Q: How does a nanobody grip a largely helical surface where greasy side chains sit among charged ones? It must cover the former without leaving the latter stripped of water and unpaired. The target is the DNA/RNA-binding protein Alba from archaeon HR01.

Target sequence: MSEDSVVLIGRKPTMNYVLATTLPLAEGKKVVLKARGRAITKAVDVVEVVRRRFVQNLQVEKISIGTEEGRTGNDGRTRNVSTIEIVVSQPKTSKK

Starting nanobody: QVQLVESGGGLVQSGDSLRLSCTASGRDSQPDLMGWYRQAPGKRRELVADILGVFLKKYADSVKGRFTISRDNTKDTVYLQMNSLKPEDTAVYYCNAMDVSTMRDYWGKGTQVTVSS

Predicted complex (target, then binder):
Amino acid sequence: MSEDSVVLIGRKPTMNYVLATTLPLAEGKKVVLKARGRAITKAVDVVEVVRRRFVQNLQVEKISIGTEEGRTGNDGRTRNVSTIEIVVSQPKTSKK
Amino acid sequence: QVQLVESGGGLVQSGDSLRLSCTASGRDSQPDLMGWYRQAPGKRRELVADILGVFLKKYADSVKGRFTISRDNTKDTVYLQMNSLKPEDTAVYYCNAMDVSTMRDYWGKGTQVTVSS
Repeated sequence: MSEDSVVLIGRKPTMNYVLATTLPLAEGKKVVLKARGRAITKAVDVVEVVRRRFVQNLQVEKISIGTEEGRTGNDGRTRNVSTIEIVVSQPKTSKK
Repeated sequence: QVQLVESGGGLVQSGDSLRLSCTASGRDSQPDLMGWYRQAPGKRRELVADILGVFLKKYADSVKGRFTISRDNTKDTVYLQMNSLKPEDTAVYYCNAMDVSTMRDYWGKGTQVTVSS
């Protein structure tokens, strides 16, 4: 069974997520990029950098959006956050 | 804002080697992603080699085994070692840097490489 790799997009430099996405793709794994709130744009940017510069045949298999409910902040307020999941893969490369 | 200056182009014969350099200057951040593109007369600009940081490298199929990209982060410089040059490698070679946080590209003015038979 193929094994998916999950990349949680956060505050690290975008370069880290490009690496974390490209390397499993080269191993033939699917990659699931997950992001919330302001990180959603960054997730899309990561996918596009990988596609344009490193994995030109990258396929976007699925994009799912949603809401993550109910995180309580330091001010006592609960905030809902938009989410995205982007599933990407590389069609198998053959040297046969 | 990043400025890129290429050097090392010239006229050489088939089978020769050249080393291109590209130095980034400007604001205090180093671009994470740098690379070399080339454009021959009448053709679209094509990717020759990319480097992310100092370890993830990508080459065009036509140059694999002959060209090597490398980077000296302490000098903001990327290099393209071009060995076993062929007339088909004749082009203007452009340095590119991308600020992946803003998706903004920066381009050098290019350096001519001419390979005679």

A: The starting binder lays Leu52 and Leu56 on a hydrophobic patch around target Leu19 and Phe54, while its Tyr37, Asp50 and Asn96 offer polar partners to target Arg53. All structures and effects here come from comparing computed predictions, not from measurement. Numbering runs sequentially along each chain, without an antibody scheme. Each variant mutates the best binder so far, called the parent sequence.

Q: Is Gly35 to Thr, in CDR1, bad news for binding?

A: Yes, very bad news in the prediction. Gly35 just grazes target Arg53, and with threonine no reliable pose emerges. A branched side chain probably crowds the space that the arginine occupies.

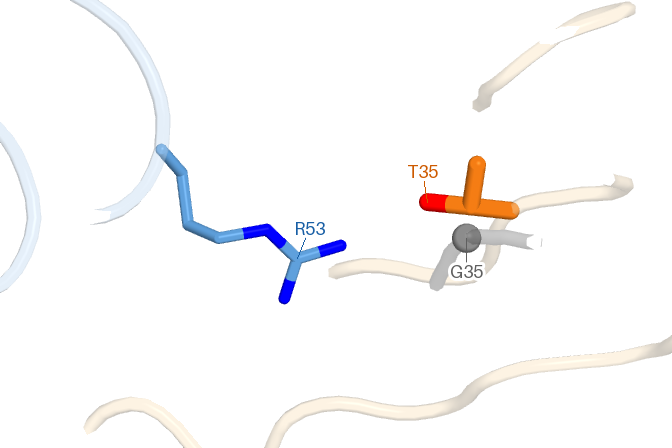
Gly35 to Thr beside target Arg53, with the old residue gray, the new one orange and the target blue. Throughout, dashed lines are the polar contacts of just the one model drawn; some don't hold up in repeat predictions, and the text doesn't count them.

Q: With Phe55 to Ser and Leu56 to Asp in CDR2, plus Met98 to Pro in CDR3, would the complex be more or less stable?

A: Far less stable, as modelled, with no dependable pose. In the parent sequence, Phe55 and Leu56 cover target Leu19, and Leu56 also meets target Thr22 and Phe54. Polar replacements would suit that patch poorly, though proline could also distort the backbone at 98, so the blame cannot be divided.

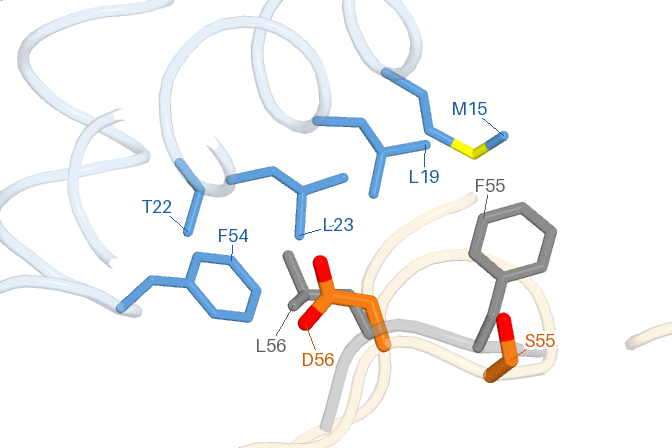
Leu56 to Asp and Phe55 to Ser, overlaid on the earlier pose near target Met15, Leu19, Thr22, Leu23 and Phe54.

Q: Does the variant with Leu33 to Arg, Gly53 to Val and Ser101 to Asp bind less well than the parent sequence?

A: Yes, it is predicted to bind far less well, and its placement is uncertain. Leu33, in CDR1, rests against target Arg53 and Phe54, while the other two hardly reach the target. A positive charge beside that arginine is a plausible cause, but it is not isolated.

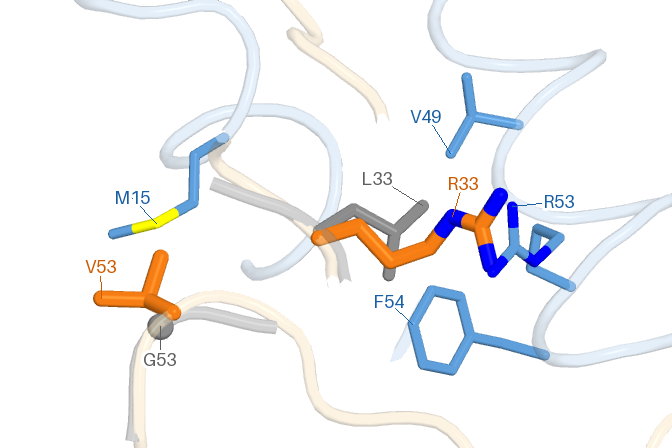
Leu33 to Arg and Gly53 to Val, overlaid on the earlier pose near target Met15, Val49, Arg53 and Phe54.

Q: Do Asp32 to Tyr, Gly35 to Gln and Val100 to Arg make a stronger binder?

A: No, a much weaker one is predicted, without a trustworthy pose. Asp32 normally touches target Met15, and Val100 meets target Thr14 and Val49. Bulkier residues may fit badly at either, although filling position 35 might be enough by itself.

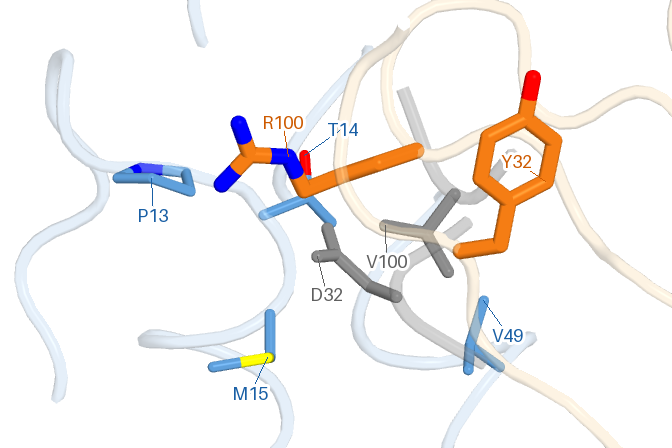
Val100 to Arg and Asp32 to Tyr, overlaid on the earlier pose near target Pro13, Thr14, Met15 and Val49.

Q: Rank Val100 to Leu with Ser101 to Asp, both in CDR3, against the parent sequence. Which binds more strongly?

A: The variant appears stronger in the prediction and becomes the parent sequence. Leu100 keeps valine's contacts, reaches target Met15 and adds a backbone hydrogen bond with target Thr14. Asp101, like serine, only skims that threonine. Leucine's longer reach may explain the gain, but the mutations arrive together.

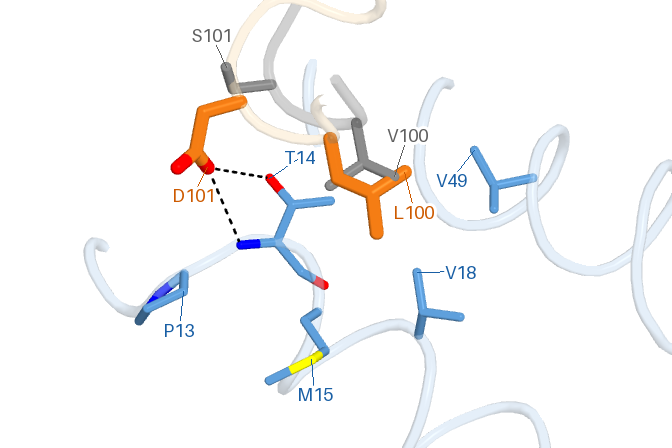
Val100 to Leu and Ser101 to Asp near target Pro13, Thr14, Met15, Val18 and Val49.

Q: Is combining Leu33 to Ile, Gly35 to Arg and Phe55 to Thr bad for binding?

A: Yes, predicted binding falls steeply, and no pose is convincing. Packing against target Arg53, Phe54 and Leu19 may suffer, and once more a side chain at 35 is a suspect.

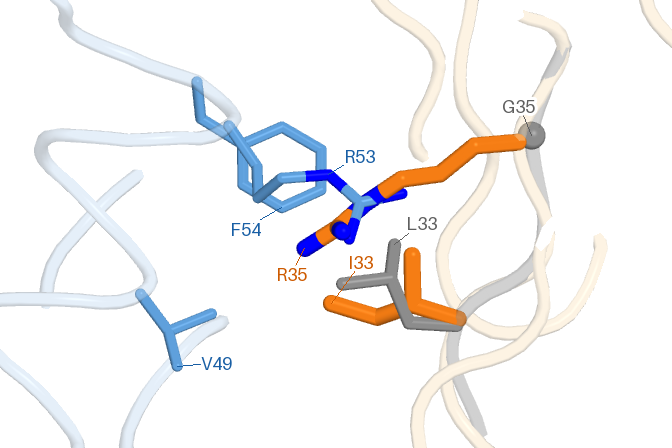
Leu33 to Ile and Gly35 to Arg, overlaid on the earlier pose near target Val49, Arg53 and Phe54.

Q: If Pro31 to Leu went into CDR1, would the complex be more or less stable?

A: About equally stable, as computed. Neither residue makes lasting contact with the target, and proline stays.

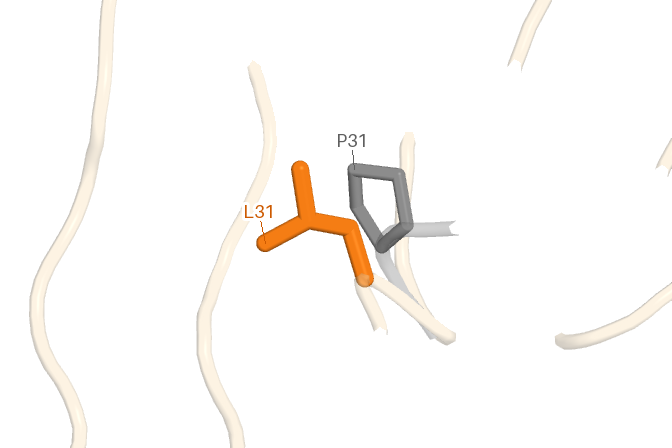
Pro31 to Leu, with no target residue close enough to draw.

Q: Does the Phe55 to Leu variant bind less well?

A: No, about as well in the prediction. The contact with target Leu19 drops away, which suggests that the aromatic ring contributes little. The parent sequence is unchanged.

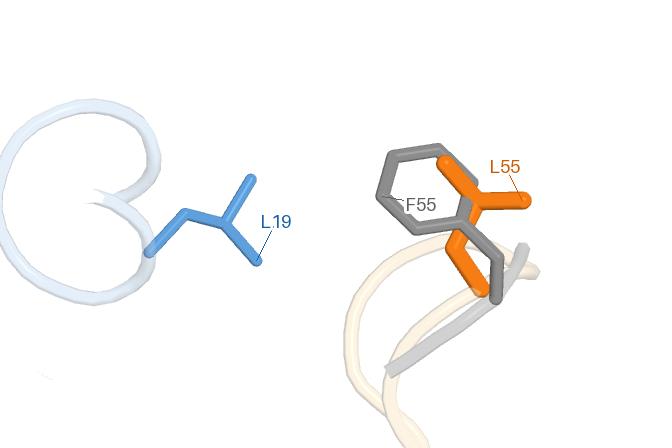
Phe55 to Leu beside target Leu19.

Q: Is the variant with Phe55 to Met and Met103 to Lys a stronger binder?

A: No, it is modelled as weaker. In CDR3, Met103 lies against target Asp45 and Val49; lysine forms a salt bridge with the aspartate but leaves the valine. Met55 only brushes target Leu19. Since losing that contact seems cheap, the likelier explanation is that the charge pair fails to repay the lost hydrophobic packing at 103.

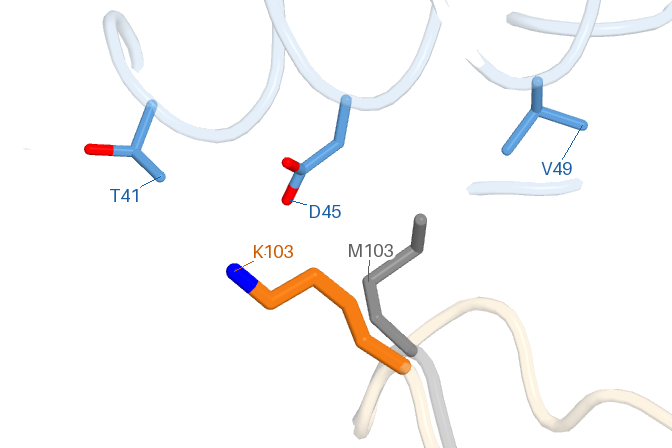
Met103 to Lys near target Thr41, Asp45 and Val49.

Q: Which binds more strongly, Asp105 to Glu in CDR3 or the parent sequence?

A: Neither; the predictions look equivalent, so the parent sequence stands. Aspartate scarcely reaches target Arg52 and Arg53, whereas glutamate, one carbon longer, forms salt bridges with both. The cost of shedding water may offset that attraction.

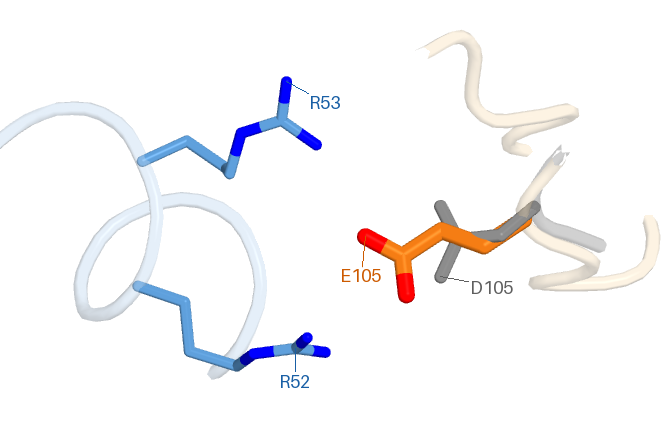
Asp105 to Glu beside target Arg52 and Arg53.

Q: Is Leu52 to Val, in CDR2, bad news?

A: Yes, binding is expected to weaken. Leucine spans target Met15, Val18, Leu19 and Phe54, and the shorter valine loses Val18 and Leu19. Binder Leu47 gains contact with target Arg53, apparently too little to compensate for the underfilled patch.

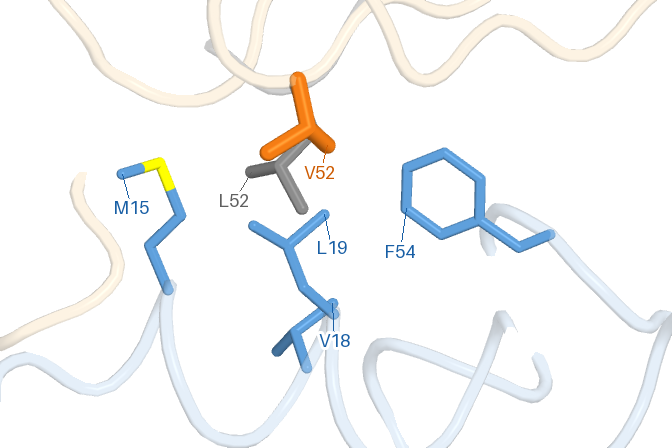
Leu52 to Val among target Met15, Val18, Leu19 and Phe54.

Q: Would Val54 to Gln, Phe55 to Leu and Asp105 to Glu together make the complex more or less stable?

A: More stable, by prediction, and all three enter the parent sequence. Glu105 pairs with target Arg52 and Arg53, Leu55 touches target Leu19 this time, and framework Leu47 settles against target Arg53. Binder position 54 has no steady contact before or after. Two of these mutations look neutral singly and Gln54 is not seen alone, so the credit goes to the set.

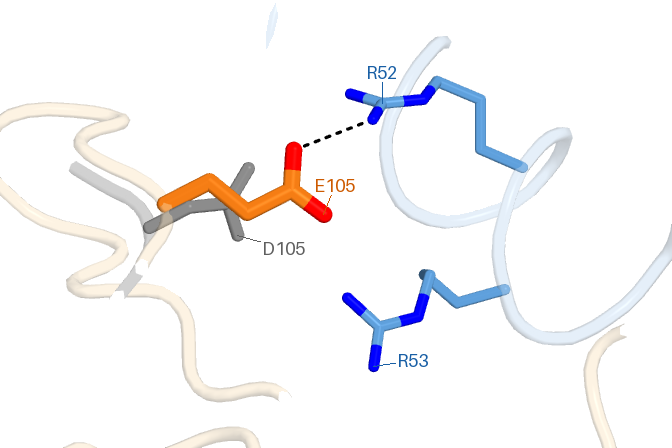
Asp105 to Glu in the combined variant, beside target Arg52 and Arg53.

Q: Does Gly53 to Gln, in CDR2, bind less well than this parent sequence?

A: No, just about as well, as modelled. Glutamine lies against target Met15, which glycine hardly touches. There seems to be room for a side chain but no clear reward, and glycine stays.

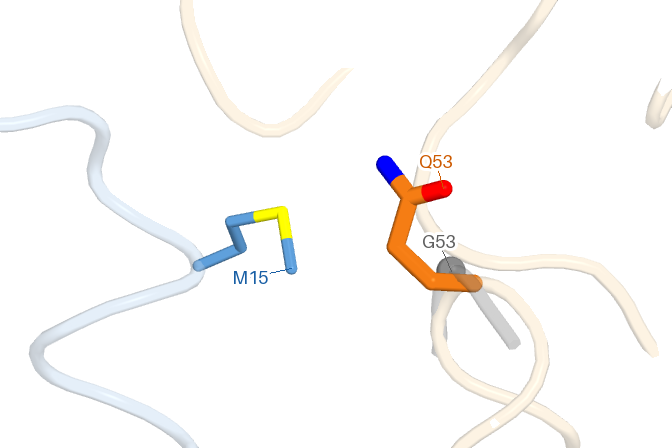
Gly53 to Gln beside target Met15.

Q: Is the Asp99 to Phe variant, in CDR3, a stronger binder?

A: Yes, it is predicted to be stronger and is carried forward. Neither residue holds a contact with the target, so direct packing does not explain it. Nearby, binder Asp101 gains a hydrogen bond to the backbone of target Thr14, while Leu100 loses its backbone bond to that residue. The loop may be settling differently.

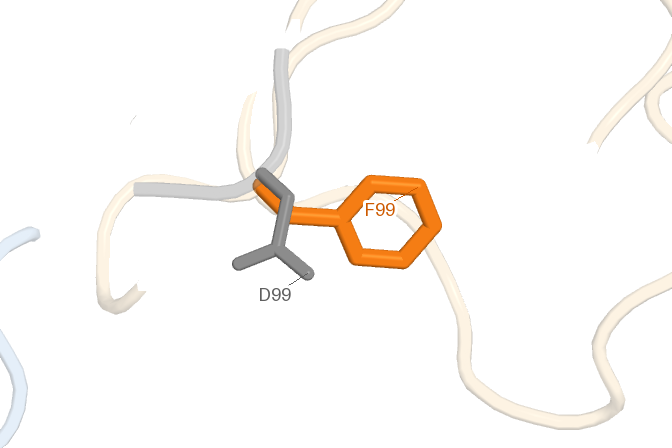
Asp99 to Phe, with no target residue near enough to show.

Q: Rank Asp101 to Pro against the parent sequence. Which binds more strongly?

A: The parent sequence, by a wide predicted margin. Asp101 hydrogen-bonds to both the backbone and side chain of target Thr14, and proline makes neither bond. Binder Met103 also loses target Asp45, and Leu47 loses target Arg53, suggesting that the rigid ring disturbs the wider fit.

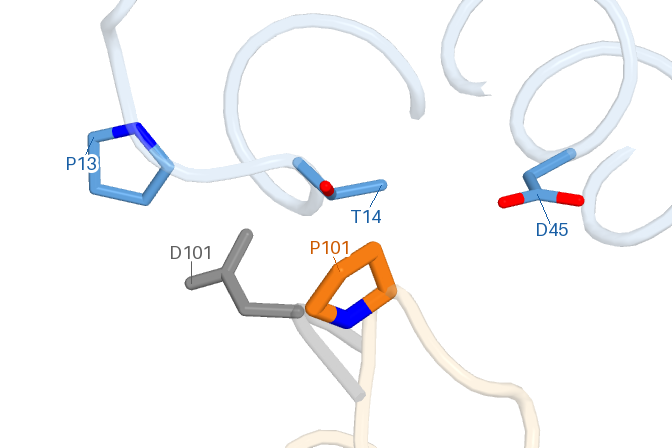
Asp101 to Pro near target Pro13, Thr14 and Asp45.

Q: Does Gly35 to Asn harm binding?

A: Yes, severely, in the prediction. Asparagine still only grazes target Arg53, while binder Tyr37 loses its hydrogen bond and packing there, and Asp32 leaves target Met15. As with threonine, glutamine and arginine, the extra bulk probably disrupts the pocket.

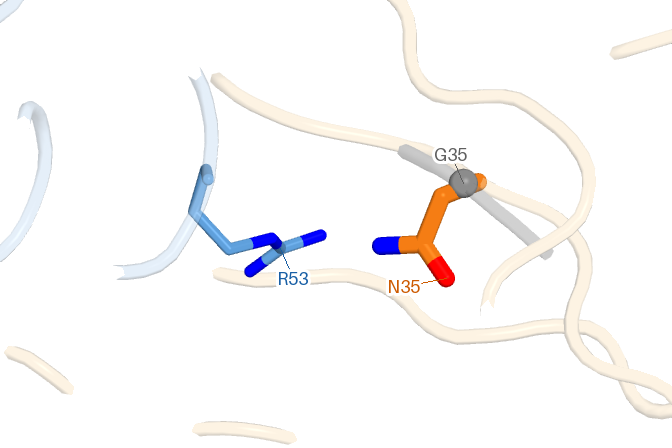
Gly35 to Asn beside target Arg53.

Q: With Met34 to Ile in CDR1 and Asp50 to Tyr in CDR2, would the complex be more or less stable?

A: Much less stable, as computed. Tyr50 touches and hydrogen-bonds to target Arg53, but the salt bridge and the contact with target Phe54 are gone, and binder Tyr37 no longer packs against the arginine. Position 34 gives up only a glancing contact. The lost charge pair is the likelier cause, though neither mutation is isolated.

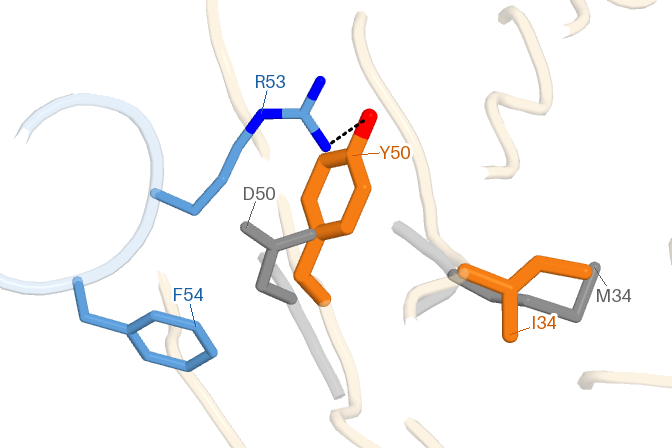
Asp50 to Tyr and Met34 to Ile near target Arg53 and Phe54.

Q: Which design is best overall?

A: The one carrying Val54 to Gln, Phe55 to Leu, Asp99 to Phe, Val100 to Leu, Ser101 to Asp and Asp105 to Glu. Its predicted binding is far better than the starting design's, and its interface is modelled with confidence.

Final sequence: QVQLVESGGGLVQSGDSLRLSCTASGRDSQPDLMGWYRQAPGKRRELVADILGQLLKKYADSVKGRFTISRDNTKDTVYLQMNSLKPEDTAVYYCNAMFLDTMREYWGKGTQVTVSS

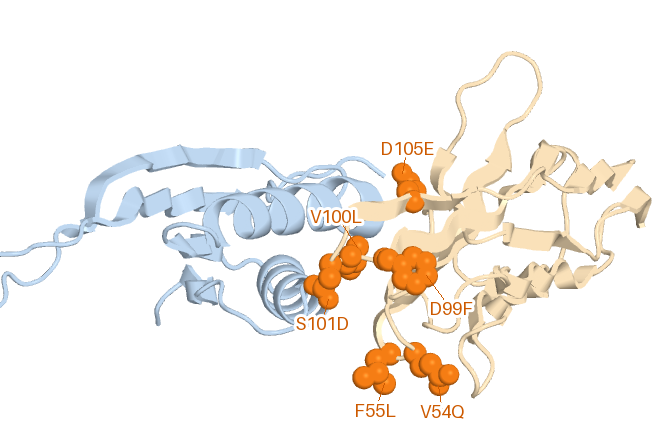
The final complex, with the target pale blue, the binder pale orange and the mutated side chains as orange spheres.

Q: What does this target want from a binder?

A: The predictions favor a close-fitting pocket for target Arg53: a negative charge at binder position 50, hydrogen bonds from Tyr37 and Asn96, packing from Leu33 and Leu47, and glycine at 35. Glu105 also reaches target Arg52, though it shows a gain only alongside other mutations.

For the target's hydrophobic surface, they favor nonpolar side chains with enough reach, namely leucines at binder positions 52, 56 and 100 and methionine at 103. They also favor Asp101 as a hydrogen-bond partner for target Thr14, and Phe99, whose benefit seems indirect.

They disfavor added bulk at 35, a shorter residue at 52 and proline at 101. Less certainly, because those mutations come in groups, they argue against removing the charge at 50 or putting charges at 33, 56, 100 or 103.